Q: The target is a bacterial TrmH family RNA methyltransferase: MRPWPTENPPLIGIIDNIRSLHNVGAIFRSADGAGFGGLILCGITAQPPRAEIRKSALGAEDFVPWRYEKNTADAIKSSREAGYKIVALECNSSSKPLAEFMPGEKTALVTGNEFYGLNDEILQLCDEVRDLPMRGEKVSLNVSVAFGIAAYELAKHFDNK

The starting binder is: MTEEEREAFLERGKEFYKAAVRRLRALPPGPDSDRLQAKLDELKRARQAFGKADFEGADDARLDELAREFEELSAEFDALEREINA

Folding the sequences together gives this model.
């Protein structure tokens, strides 16, 4: 397991109350693939090591630095103090497409609970609320799938440009 | 309710809420969308209240009550949308 970096990496995830160990592991795998420098696991989100996390992460939890924060609001505030632009991944009446989002030099992606998403108190702390437009019959994606798509979309902005 | 019924309710509630967001965004801005937005906000709070109570281990009676509240608000959303589109 890698320690939390001493220099703030350009991309991190803030994982708010994810219930499923499978989803936590899938998020670790996507974060590793997209080049995220850290994950902040918040609230009820399970922490490695867990066998069920390893089944979906396939060891990615050993390479992506992570730390735990009981209160997601505190994770957001500390990340903002460290210079992160905070973007929530959520679909609501006022959210805008993630593809139109302009990341800061450092960006934190916030994702929420599988069933009830991010509550208003958390959304109000974020700089922007962005979604993945749904063009078919389904109105939502699995949270780990949404995170993976969003993570790679954000990573494009940090490919040496 | 059973654990299976609870999970099915959470999934249906998420699907209803997200579909309601899509339907609201299809309306032009104005008084009608503002009315529907207010109902959507009630739905969001009810969905999150159920989820919180479920996570905290609330008993079946409390979860049933919150589920009925969400379902009532869902019906009110549908009725309001029909009124707006009439």
């Amino acid at each position: 397991m890698r320690p939390w970096p001493t220099e703030n990496p350009p991309l991190i995830g803030i994982i708010d109350n994810i219930r499923s160990l499978h989803n936590v592991g899938a998020i670790f795998r996507s974060a590793d693939g997209a080049g995220f420098g850290g994950l902040i696991l918040c609230g009820i989100t399970a922490q490695p090591p867990r066998a069920e996390i390893r089944k979906s992460a396939l060891g990615a939890e050993d390479f992506v630095p992570w730390r735990y924060e009981k209160n997601t609001a505190d994770a957001i505030k500390s990340s903002r103090e460290a210079g992160y632009k905070i973007v929530a991944l959520e679909c609501n009446s006022s959210s805008k497409p993630l593809a139109e989002f302009m990341p800061g030099e450092k960006t934190a992606l916030v994702t929420g609970n599988e069933f009830y998403g991010l509550n208003d108190e958390i959304l109000q702390l974020c700089d922007e609320v962005r979604d993945l437009p749904m063009r078919g019959e389904k109105v939502s994606l699995n949270v780990s799938v949404a995170f993976g798509i969003a993570a790679y979309e954000l990573a494009k902005h940090f490919d040496n440009k | 309710m059973t654990e299976e019924e609870r999970e099915a309710f959470l999934e249906r509630g998420k699907e209803f809420y997200k579909a309601a967001v899509r339907r609201l965004r299809a309306l032009p801005p104005g008084p009608d969308s503002d009315r529907l937005q207010a109902k959507l906000d009630e739905l969001k709070r009810a969905r999150q209240a159920f989820g919180k109570a479920d996570f905290e281990g609330a008993d079946d009676a409390r979860l049933d009550e919150l589920a009925r509240e969400f379902e009532e608000l869902s019906a009110e959303f549908d009725a309001l949308e029909r009124e707006i589109n009439a």

A: Every structure here, and every gain, loss or tie in binding, is computed rather than measured.

Q: Does the binder mutation G51->S give stronger binding than the starting design, our reference?

A: No, predicted binding about matches it. In helix 2, G51 only grazes the target's Y116, while serine packs against it. The binder's D54 loses its salt bridge to the target's R19, perhaps offsetting that. G51 stays.

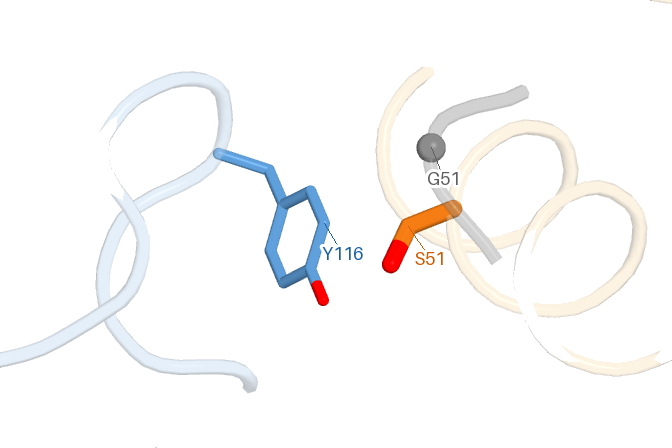
G51->S beside the target's Y116, with the old side chain gray, the new one orange and target residues blue. Here and below, any dashes link polar atoms that lie close in one sampled model; the text goes by what most predictions agree on, which may be fewer bonds.

Q: Assume Q48->E is introduced. Is binding predicted to drop?

A: No, it's predicted to rise. Glutamine, in helix 2, hydrogen-bonds to the target's L118 backbone and rests on N119. Glutamate packs on Y116 and N119 and hydrogen-bonds to N119, while the binder's K44 takes over the L118 bond. A carboxylate is a good acceptor for an asparagine amide, which may explain the gain. This candidate becomes the reference.

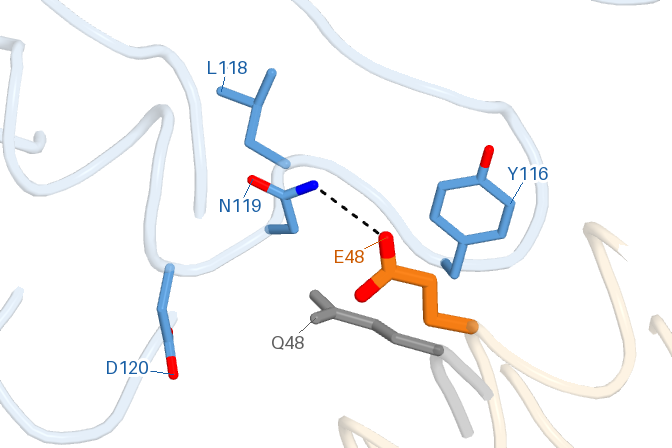
Q48->E with the target's Y116, L118, N119 and D120.

Q: Do L10->K and R47->M together hurt binding?

A: No, they're predicted to help greatly. In helix 2, arginine's hydrogen bond to the target's F115 backbone gives way to methionine packing on both F115 and Y116. In helix 1, K10 still packs on F115 but puts a positive charge near the target's R19. The binder's L24 and F50 gain packing on S93 and F115, although its K44 loses a salt bridge to D120. Better nonpolar coverage of the aromatic rings plausibly helps, but neither mutation can be credited alone. Both carry forward.

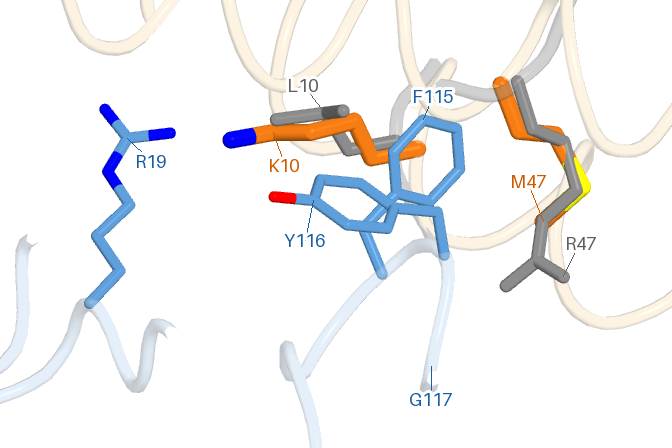
L10->K and R47->M with the target's R19, F115, Y116 and G117.

Q: Does Q37->D bind more strongly than this reference?

A: No, the prediction is about level. Either side chain hydrogen-bonds from helix 2 to the target's S93, so the two seem interchangeable. The binder's R22 gains backbone bonds to G136 and K138 without evident benefit. Q37 stays.

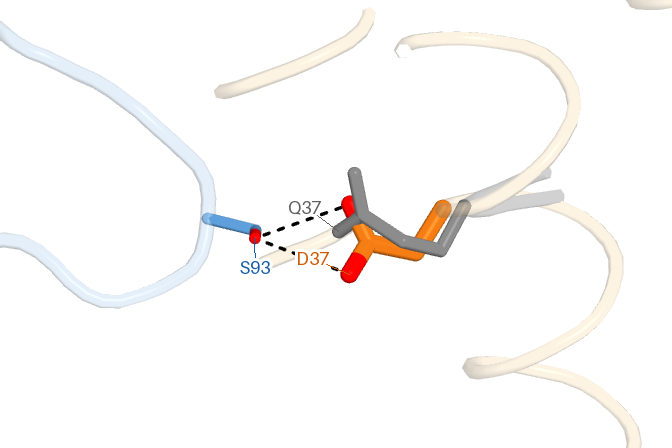
Q37->D beside the target's S93.

Q: Suppose F55->M goes in. Is binding expected to fall?

A: No, it's expected to hold steady. Methionine keeps this helix 2 position's packing on the target's R19 and I44 and adds Y116, while the binder's L24 loses S93. Either large nonpolar side chain appears to serve, and F55 is retained.

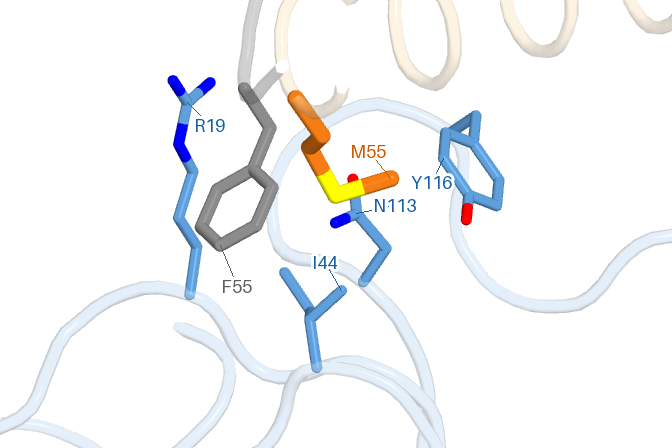
F55->M with the target's R19, I44, N113 and Y116.

Q: Does E48->N harm binding?

A: Yes, modelled binding weakens. Asparagine still packs on the target's Y116 but loses both the packing and the hydrogen bond with N119, probably because it is too short. The binder's F55 also loses contact with R19. E48 stays.

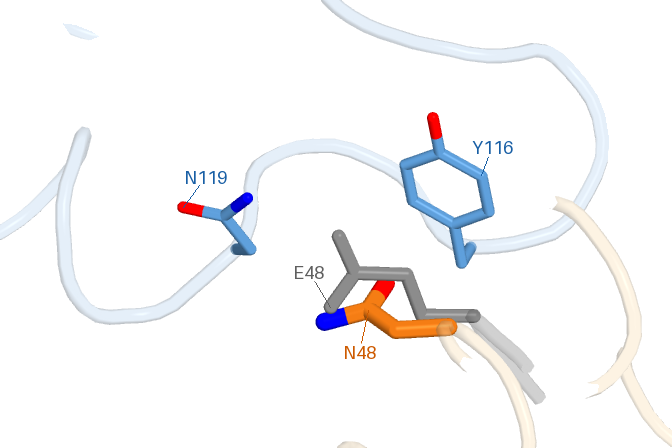
E48->N with the target's Y116 and N119.

Q: Do L24->W and R25->Y improve on the reference?

A: No, predicted binding is far weaker, and the complex cannot be modelled reliably. In the reference's helix 1, L24 packs on the target's S93, while R25 hydrogen-bonds to N92 and S95 and forms a salt bridge with D131. Tyrosine lacks arginine's charge, and tryptophan may crowd the loop, but these are guesses. Neither is kept.

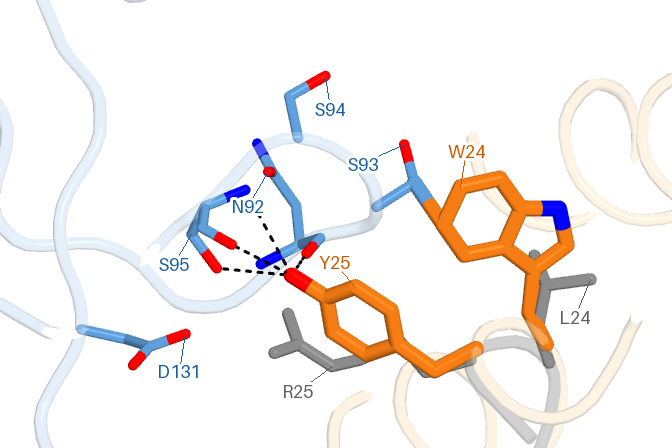
L24->W and R25->Y with the target's N92, S93, S94, S95 and D131.

Q: With E7->I, is binding predicted to drop?

A: No, it's predicted to stay level. E7, in helix 1, only brushes the target's R19, and isoleucine makes no lasting contact, so little seems at stake. The reference stands.

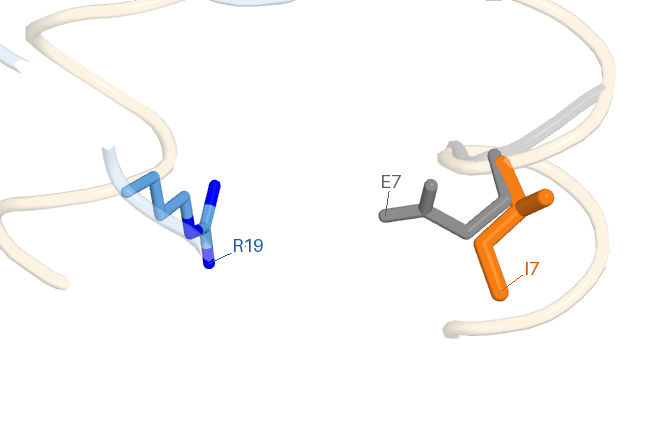
E7->I near the target's R19.

Q: Do L24->Q and E48->K hurt binding?

A: Yes, severely, by prediction. Glutamine hardly reaches the target's S93, where leucine packs. Lysine keeps contact with Y116 but loses N119, and a new salt bridge from the binder's E7 to R19 doesn't rescue the candidate. Losing N119 echoes E48->N, though both mutations may contribute. Both are dropped.

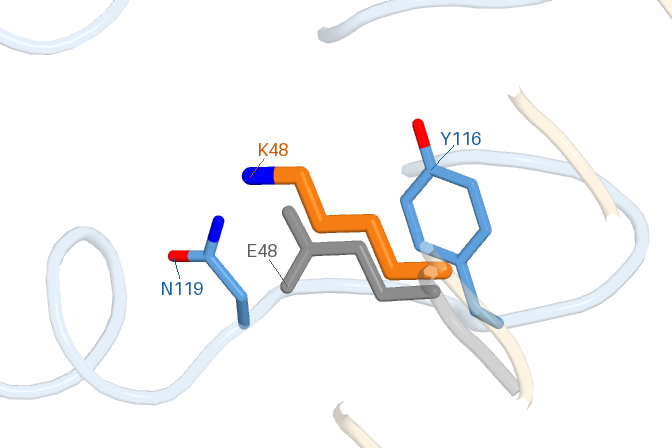
E48->K with the target's Y116 and N119.

Q: Does pairing L24->E with M47->F strengthen binding?

A: No, computed binding falls sharply. Glutamate gives up most of leucine's contact with the target's S93, while phenylalanine packs on F115 and Y116 as methionine does. The binder also loses K14's packing on F115, Q37's hydrogen bond to S93 and D54's salt bridge to R19. The rigid ring might shift the fit, or the charge at 24 might be at fault. The reference stays.

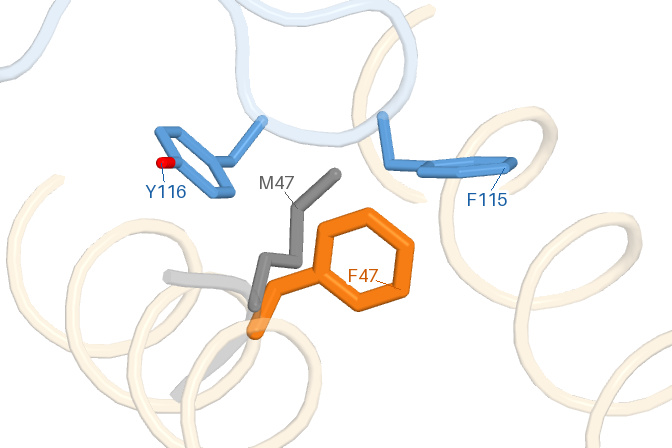
M47->F with the target's F115 and Y116.

Q: Assume R22->Y and Q37->L are introduced. Should binding drop?

A: No, it's predicted to remain about the same. In helix 1, arginine's hydrogen bond to the target's M134 backbone is exchanged for tyrosine packing on C91. L37 loses the S93 hydrogen bond and makes only glancing contact. Both bonds look dispensable, unless the new packing compensates. Neither mutation is adopted.

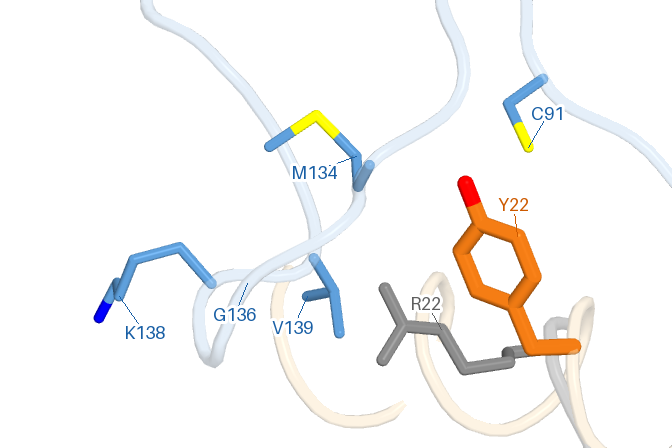
R22->Y with the target's C91, M134, G136, K138 and V139.

Q: Do L24->S and K44->W damage binding?

A: Yes, the predicted loss is large, with no trustworthy bound structure. Serine offers less surface than leucine for packing on the target's S93. Tryptophan is probably a poor substitute for the slender K44, which reaches from helix 2 to hydrogen-bond with the Y116 and L118 backbone. Either could be responsible, and neither is kept.

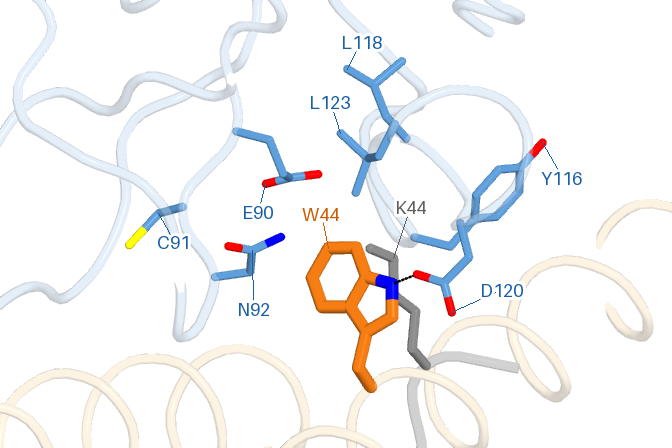
K44->W with the target's E90, C91, N92, Y116, L118, D120 and L123.

Q: Do K14->W and E48->N bring stronger binding?

A: No, expected binding is much weaker, and the binder's placement is uncertain. K14, in helix 1, hydrogen-bonds to the target's E114 backbone and lies against F115, while E48 holds N119. Since E48->N alone costs less, tryptophan probably adds damage through its bulk or the loss of lysine's bond. Both are discarded.

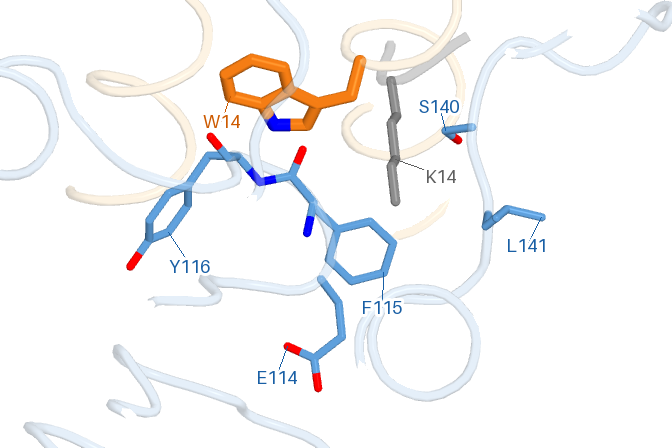
K14->W with the target's E114, F115, Y116, S140 and L141.

Q: If K10->R is made, is binding predicted to fall?

A: No, it's predicted to be essentially unchanged. Both side chains pack on the target's F115 and place a positive charge near R19, so the chemistry barely differs. K10 stays.

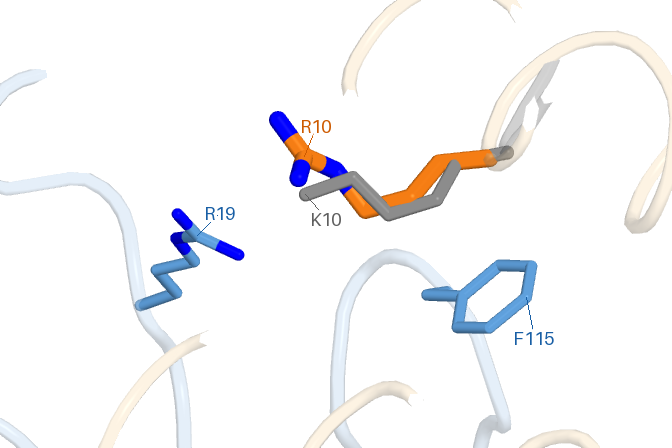
K10->R with the target's R19 and F115.

Q: Do K18->L and A19->I hurt binding?

A: No, they're predicted to help. In helix 1, K18 forms a salt bridge with the target's E90, hydrogen-bonds to the C91 backbone and packs on V139. Leucine gives up the polar contacts and packs on C91 and V139, and the binder's K44 now pairs with E90. Position 19 only skims V139 before and after. Nonpolar packing may suit this patch better, though neither mutation is isolated. Both carry forward.

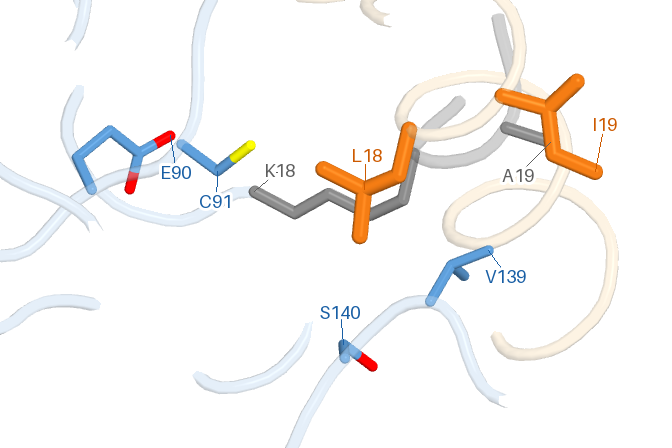
K18->L and A19->I with the target's E90, C91, V139 and S140.

Q: Which design is best overall?

A: This last candidate, predicted to bind far better than the start, with a confidently modelled interface. It carries L10->K, K18->L, A19->I, R47->M and Q48->E: MTEEEREAFKERGKEFYLIAVRRLRALPPGPDSDRLQAKLDELKRAMEAFGKADFEGADDARLDELAREFEELSAEFDALEREINA

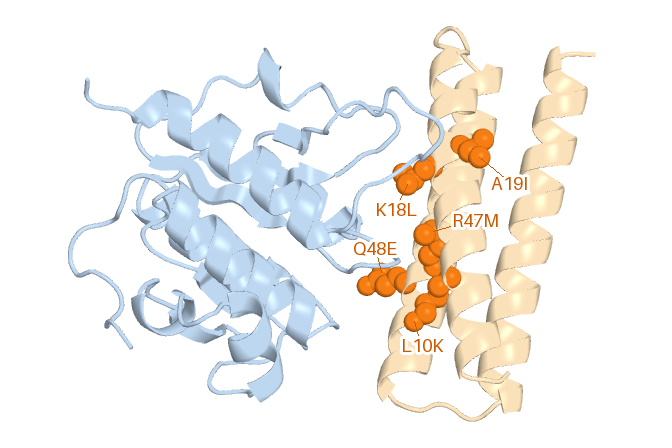
The final complex, with the target pale blue, the binder pale orange and side chains that differ from the start as orange spheres.

Q: What does this target want from a binder?

A: The predictions favor nonpolar packing supported by long polar side chains. The binder's M47 and F50 cover the target's F115, with M47 also on Y116. L18 sits on C91 and V139, and phenylalanine or methionine at 55 meets I44. The clearest single preference is glutamate at 48, bonded to the target's N119.

They also favor keeping the binder's K14 and K44 for backbone hydrogen bonds, R25 for the target's N92, S95 and D131, and L24 against S93, although that evidence comes from paired mutations. Binder positions 7, 37 and 51 tolerate the alternatives tried. The changes to avoid are shortening E48 and, less certainly, reversing its charge, replacing L24, or putting bulky aromatics at 14, 25, 44 or 47.